A tryptophan on a helix is the most distinctive residue of this site on a GNAT family N-acetyltransferase from Oceanospirillales. The site also takes in a strand and neighbouring loops, and the binder is a 72-residue minibinder. All structures and binding effects here are computed, not measured, and may be mistaken.

Target sequence: MTLAQRPPFHEFLHLSDGVLALRHKCYLQGKAAMDRVPAYLFSIVHIASDQLIGEIDLRLEPTEYLQQYGGQMGYHIDTAYRGHRFAVRACLLLQEVAHTHGMTELWITCNPDNLASRRTCELIGATYVNKVKVPFASELYWRGDRFKCRYLWDLTQQHYMPA

Starting binder: GREAPPGFPSLEDYLRYELNFVQGLIDLFRYHLRKNPGDEEVAATFRAVIRAYEREWREIYREYLEERRRRQ

In silico complex, binder last:
């Protein structure tokens, strides 16, 4: 595969809502032989403290595996910064990135017992679709995941931080 | 060669990141292969998955060595 066959990477220098900023960390090109797709990886910065508090990624292609199990968006918020809806803010900031790439929807998955992530999906306006079993011969299964709740995030409309 | 994706200082650094990523997957499946002795069907599946990732690792490693030599 050649680099010329991928959408160009865009720079997002001012991706912020005044509370958090997303700082581009890297662009991963993907590798078709490994069922990996192009992706952005951002560091999440808490502006008031100038601290890196987590990471968030956006996978640009909705493969079957990502639609069912992996999801197109993933994040981690450091434990000390949880409980402030920072994951919600970070997800909402990714809308601009997704729109720049012409994406009209995103698939998001989370483990059924991950109540914080499921609440984040609800707060960003994603719609619950169903729960699926994780395949035995997958990385996710052997990292401990058995089921995924699937959410569809409609990006044909702008979503905002809830009250 | 080709250029590094944005966010990596060099193609060599990107290829090292990819090698580490694939190695992590190999290690995951090897760990679980050792933890599930006696089930040959599971073991055969794991060996096939590991072999596929090792093939990808070797392809990346070959490019990595070519890039290091080119930069010498």
């Amino acid at each position: 595969m050649t680099l010329a066959q991928r959408p160009p990477f865009h720079e997002f220098l001012h991706l912020s809502d005044g509370v958090l900023a997303l700082r581009h960390k890297c662009y991963l090109q993907g590798k078709a032989a490994m069922d990996r797709v192009p992706a952005y990886l951002f560091s999440i910065v808490h502006i008031a403290s100038d601290q890196l508090i987590g990471e968030i990624d956006l996978r640009l292609e909705p493969t079957e595996y990502l639609q069912q199990y992996g999801g197109q968006m993933g994040y981690h918020i450091d434990t000390a910064y949880r409980g402030h809806r920072f994951a919600v803010r970070a997800c909402l900031l990714l809308q601009e990135v997704a729109h720049t790439h012409g994406m009209t929807e995103l698939w998001i998955t989370c483990n059924p017992d991950n109540l914080a992530s499921r609440r984040t999906c609800e707060l960003i306006g994603a719609t619950y679709v169903n729960k699926v079993k994780v395949p035995f011969a997958s990385e996710l299964y052997w990292r401990g995941d058995r089921f995924k709740c699937r959410y569809l995030w409609d990006l044909t409309q702008q979503h905002y931080m809830p009250a | 060669g080709r250029e590094a994706p944005p966010g990596f200082p060099s193609l060599e650094d990107y290829l090292r990141y990819e090698l580490n990523f694939v190695q992590g997957l190999i290690d995951l499946f090897r760990y679980h292969l050792r933890k599930n002795p006696g089930d040959e069907e599971v073991a055969a599946t794991f060996r096939a998955v590991i072999r596929a990732y090792e093939r990808e690792w070797r392809e990346i490693y070959r490019e990595y060595l070519e890039e290091r030599r080119r930069r010498q």

At the start, the binder's N-terminal loop lies along the target's strand around C26, Y27 and L28. Its two helices reach the target's M34 and R36 and the region around the tryptophan, W142. Each candidate is made from the best design so far, the incumbent, and compared with it.

What does F8M do in the binder's N-terminal loop? It is expected to hurt. The phenylalanine rests against the target's C26 and L28, whereas the methionine candidate cannot be placed reliably on the target. Methionine is also hydrophobic, so the loss may be that of a flat, rigid ring.

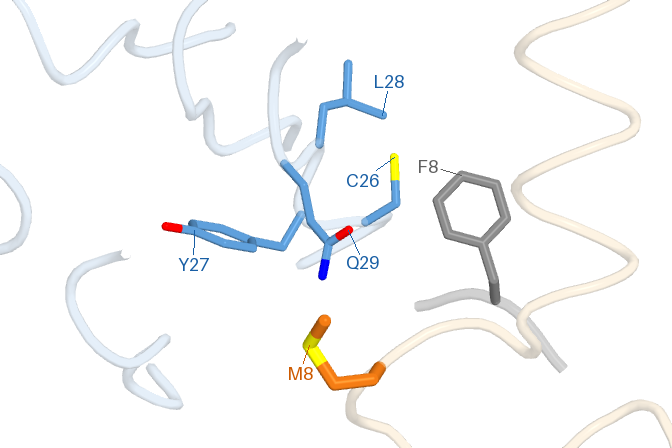
F8M laid onto the incumbent's pose near the target's C26, Y27, L28 and Q29, with the old side chain gray, the new one orange and target residues blue. These views use one predicted model apiece and draw its polar contacts as dashes; only those that persist from model to model count as bonds in the text.

How does E18Y fare on the binder's first helix? It scores below the incumbent. The glutamate forms a salt bridge with the target's R36, which a neutral tyrosine cannot do. The lost charge is a plausible cause, though the candidate's binding mode is too uncertain to show it.

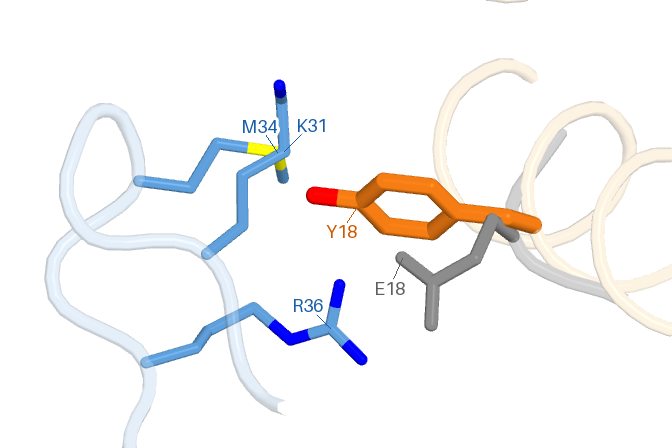
E18Y laid onto the incumbent's pose, with the target's K31, M34 and R36.

What follows from L28K, further along that helix? This edit is expected to hurt. The binder's leucine sits against the target's E139, W142 and R143, and with lysine no dependable complex emerges. Lysine might seem a partner for E139, but it also brings positive charge near R143 and gives up a branched, nonpolar surface beside W142.

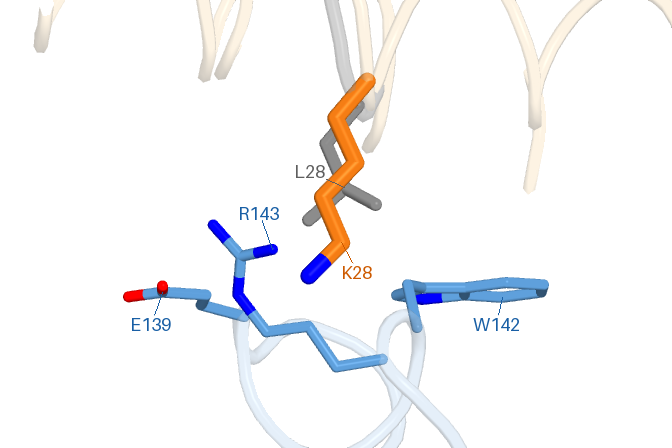
L28K laid onto the incumbent's pose, with the target's E139, W142 and R143.

How does F8V compare, back in the N-terminal loop? Valine scores below phenylalanine, and the candidate's position on the target is unresolved. It is probably too short to cover the target's C26 and L28 as the ring does. Together with methionine, it suggests that being hydrophobic is not enough here.

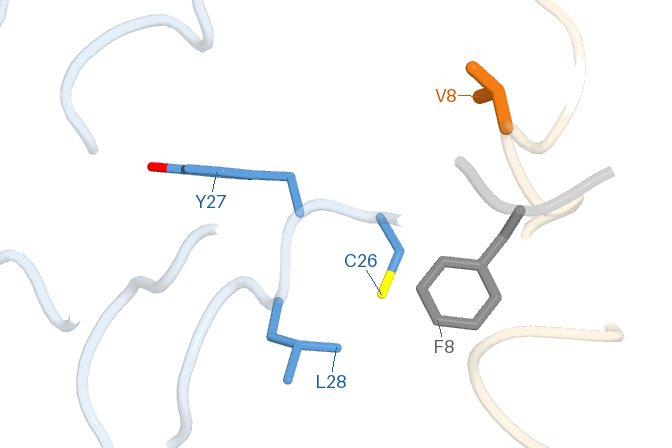
F8V laid onto the incumbent's pose, with the target's C26, Y27 and L28.

What happens when A4P and P6Y in the loop come with F21Y on the first helix? The set is expected to help, and all three edits are carried forward. The binder's position 4 has no lasting contact either way. Y6 keeps the proline's backbone hydrogen bond to the target's Y27 and its contact with F9, but now leans on H24 instead of Y27. The binder's Y21 meets the target's M34 and R36 just as F21 does. Position 6 changes most visibly, but no single edit can take the credit.

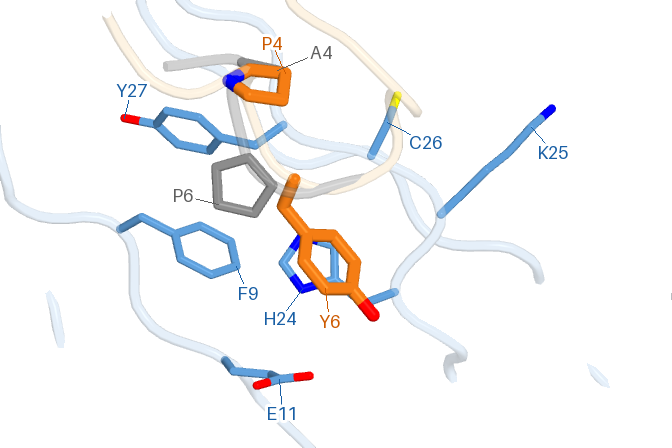
P6Y and A4P, with the target's F9, E11, H24, K25, C26 and Y27.

What is the effect of P37A, in the loop between the binder's helices? It scores level with the incumbent. Neither residue stays in touch with the target, and the loop appears to tolerate losing the proline's stiffness. The incumbent keeps P37.

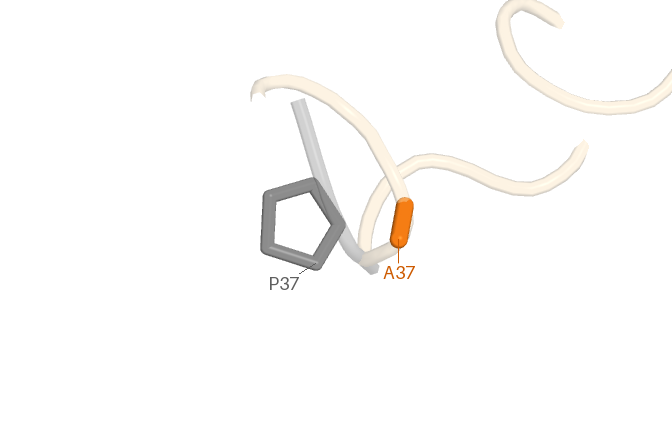
P37A, with no target residue close enough to be drawn.

Where does L28Y on the first helix leave the design? It scores far below the incumbent. The leucine's fit against the target's E139, W142 and R143 gives way to a complex that cannot be modelled with confidence. Tyrosine and lysine both reach further than leucine and end in polar groups, so this spot may need a compact, nonpolar side chain.

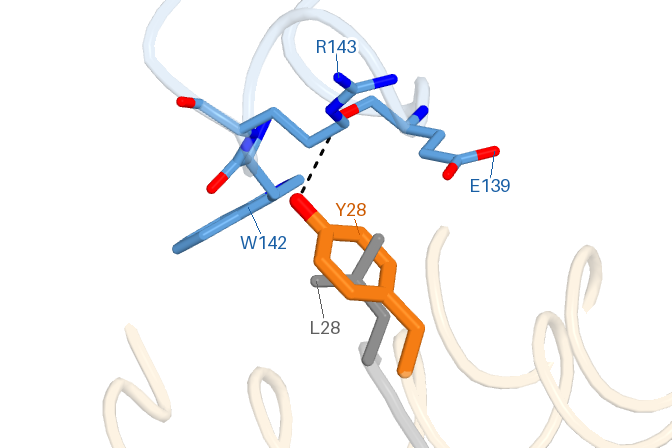
L28Y, with the target's E139, W142 and R143.

What does Y21E bring to the first helix? It is expected to help, and the candidate becomes the incumbent. The tyrosine lies against the target's M34 and R36, while the glutamate forms a salt bridge with R36 and the binder's L25 takes up contact with M34. In exchange, the binder's E18 loses its own bridge to R36, and its E56 lets go of the target's K31. An acid may suit the arginine's surroundings better than a ring, although these trades do not fully explain the gain.

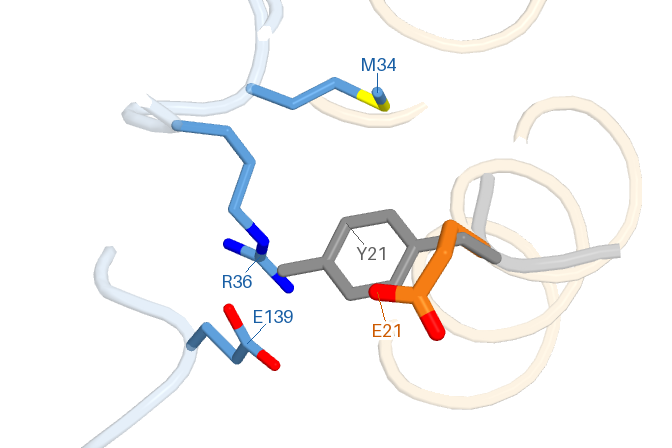
Y21E, with the target's M34, R36 and E139.

What comes of F8Y, which adds a hydroxyl to the ring in the binder's loop? It is expected to hurt badly. Tyrosine still touches the target's C26 but loses the target's L28, and a restored salt bridge from the binder's E56 to the target's K31 does not compensate. All three replacements at this position suggest a close fit that wants a full ring with no polar tip.

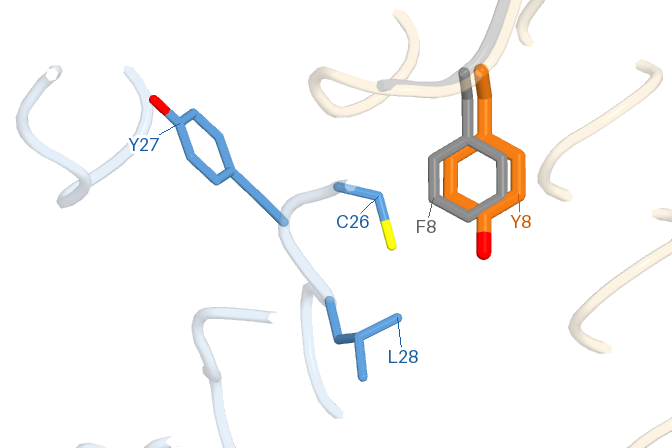
F8Y, with the target's C26, Y27 and L28.

And Y6F, which removes a hydroxyl in the same loop? No real change is expected, so Y6 stays. Phenylalanine keeps the contacts with the target's F9 and H24 and the backbone hydrogen bond to Y27, and it also touches C26. The hydroxyl seems to contribute little.

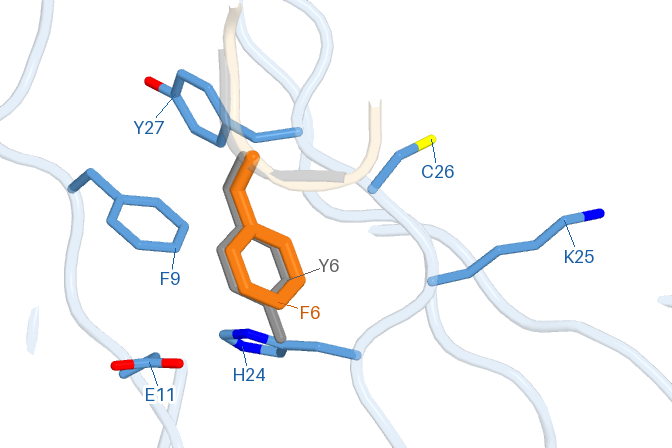
Y6F, with the target's F9, E11, H24, K25, C26 and Y27.

How does the binder fare with R2S in the loop plus E21Y and F29I on the first helix? It scores far below the incumbent, with no trustworthy placement on the target. In the incumbent, R2 hydrogen bonds to the target's Q29, E21 pairs with the target's R36, and F29 covers the target's A137, S138, E139 and W142. E21Y undoes an earlier gain and probably contributes, but the blame cannot be divided among the three.

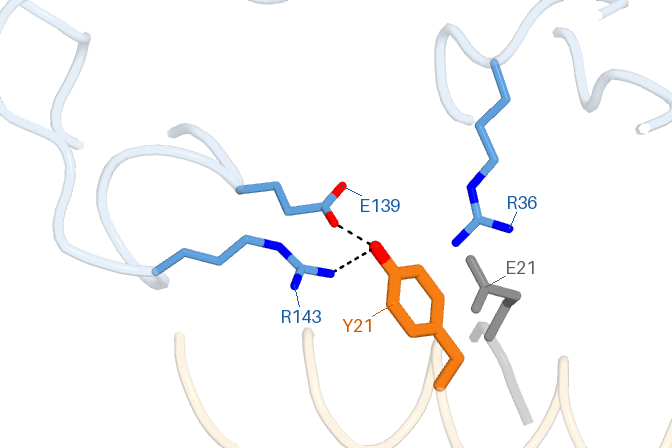
E21Y, with the target's R36, E139 and R143.

What does Y6Q do in the N-terminal loop? The edit is expected to hurt. Glutamine keeps the backbone hydrogen bond to the target's Y27 and lies against that residue, but it loses F9 and H24. Since tyrosine and phenylalanine perform alike, an aromatic ring against those target residues is probably what matters.

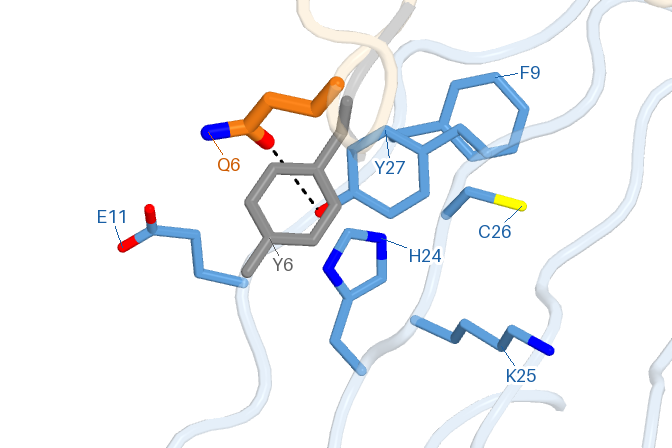
Y6Q, with the target's F9, E11, H24, K25, C26 and Y27.

How does F46L on the binder's second helix compare? It scores far above the incumbent and takes its place. Phenylalanine touches the target's F136 and W142, while leucine touches only W142. The binder's V42 now reaches W142 too, and its Y6 gains the target's K25. The salt bridge to the target's R36 passes from E21 back to E18, the binder's L25 leaves the target's M34, and its H32 loses a hydrogen bond to the W142 backbone. The smaller side chain may let the helices settle better around the tryptophan.

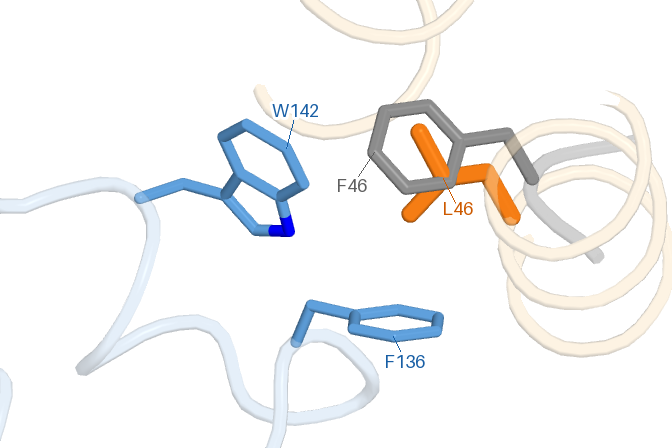
F46L, with the target's F136 and W142.

What is the result of F29W on the first helix? It is expected to hurt a great deal. Tryptophan keeps the target's E139 and W142 but loses A137 and S138. The binder's L28 also parts from E139, its V49 from A137 and its E18 from R36. Its H32 and Y53 gain hydrogen bonds to the target's backbone, and its E56 pairs with the target's K31, but these do not make up the loss. The larger ring probably disturbs a snug fit.

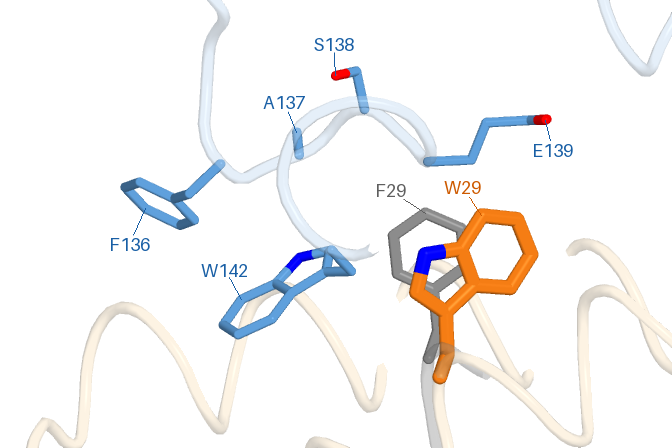
F29W, with the target's F136, A137, S138, E139 and W142.

What about Y14R, early in the first helix? The candidate scores far below the incumbent. The tyrosine lies on the target's L28 and Q29 and hydrogen bonds to the backbone of Q29 and G30, whereas arginine retains only a contact with Q29. The binder's loop changes too: Y6 trades the target's K25 for Y27, P5 leaves the target's Q29, and F8 leaves the target's L28. The tyrosine seems both to grip the target and to support that loop.

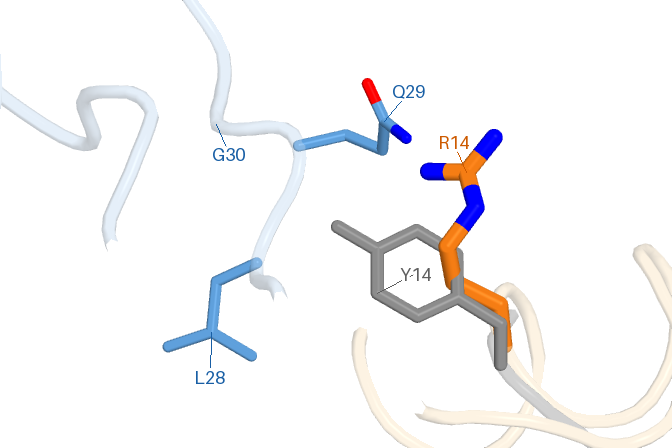
Y14R, with the target's L28, Q29 and G30.

What do G7M in the loop and Y17D and F29Y on the first helix do together? They are expected to hurt severely. M7 rests on the target's C26, which glycine only grazes, but D17 gives up the tyrosine's contact with the target's L28. The binder's Y29 hydrogen bonds to the backbone of the target's A137 and E139 and keeps W142, but loses S138. The whole binder shifts, gaining salt bridges to the target's K31 and R36 while Y6 loses the target's F9 and its backbone bond to Y27. Loosening from the strand may be the cost, though no one edit can be singled out.

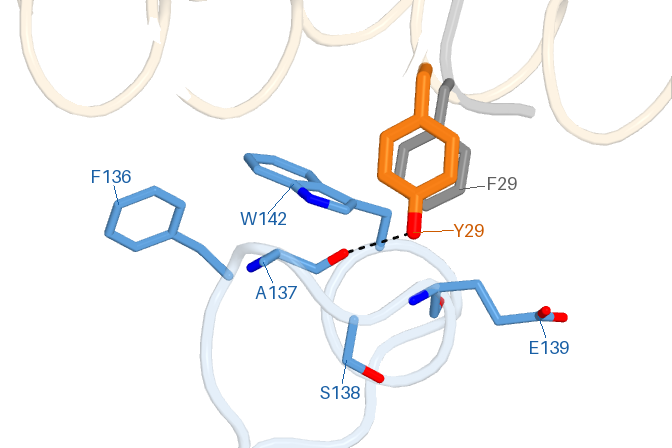
F29Y, with the target's F136, A137, S138, E139 and W142.

How do L25F and F29M on the first helix fare alongside E41R on the second? The trio scores below the incumbent. The binder's F25 adds the target's R143 to its contact with E139, and R41 touches the target's F136 as the glutamate does. M29 keeps only W142, while the binder's L28 loses the target's E139 and its V42 loses F136. The thinner coverage at position 29 is a possible cause, but the edits are not tested separately.

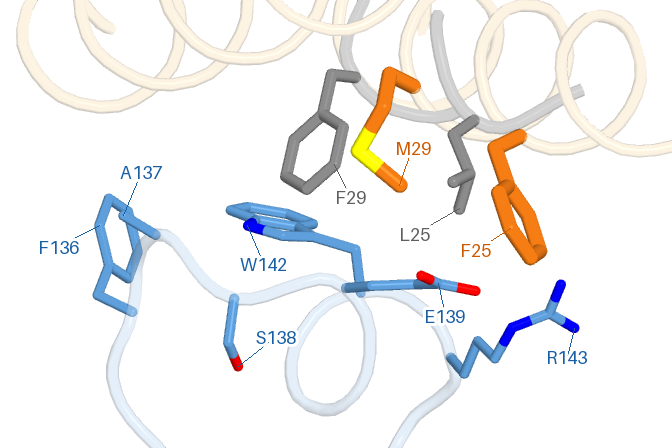
F29M and L25F, with the target's F136, A137, S138, E139, W142 and R143.

What does F29R do by itself? It is expected to hurt heavily. Arginine hydrogen bonds to the backbone of the target's A137 and touches E139, but forms no salt bridge with it and loses S138 and W142. Among other changes, the binder's V49 leaves A137 and its E18 leaves R36. Every candidate that replaces F29 scores lower, which suggests that phenylalanine's size and nonpolar face suit this spot, although only tryptophan and arginine are tested alone.

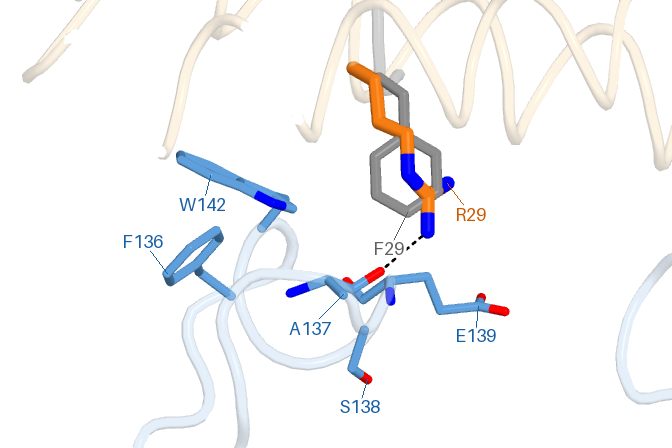
F29R, with the target's F136, A137, S138, E139 and W142.

The best design is the F46L candidate, which differs from the start by A4P, P6Y, F21E and F46L. It scores far above the start, and its interface is predicted with confidence.

Final binder: GREPPYGFPSLEDYLRYELNEVQGLIDLFRYHLRKNPGDEEVAATLRAVIRAYEREWREIYREYLEERRRRQ

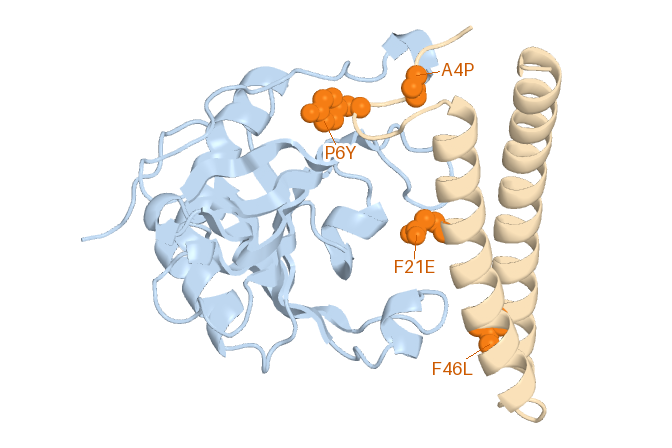
The whole final complex, with the target pale blue, the binder pale orange and the side chains that differ from the start as orange spheres.

Along the target's strand, the predictions favor aromatic side chains on the binder: tyrosine or phenylalanine at 6 against F9 and H24, phenylalanine at 8 against C26 and L28, and tyrosine at 14 to bond with the backbone of Q29 and G30. Around the target's W142 they favor closely fitted nonpolar residues, with leucine at binder positions 28 and 46 and phenylalanine at 29. Near the target's R36 they favor glutamate at 18 and 21, though in the final model it is the binder's E18 and E56 that pair with it.

The predictions argue against glutamine at binder position 6, against methionine, valine or tyrosine at 8, and against arginine at 14. Beside the target's W142, they disfavor extra bulk or positive charge at 28 and 29, even with E139 nearby, and new hydrogen bonds there do not appear to repay a poorer fit.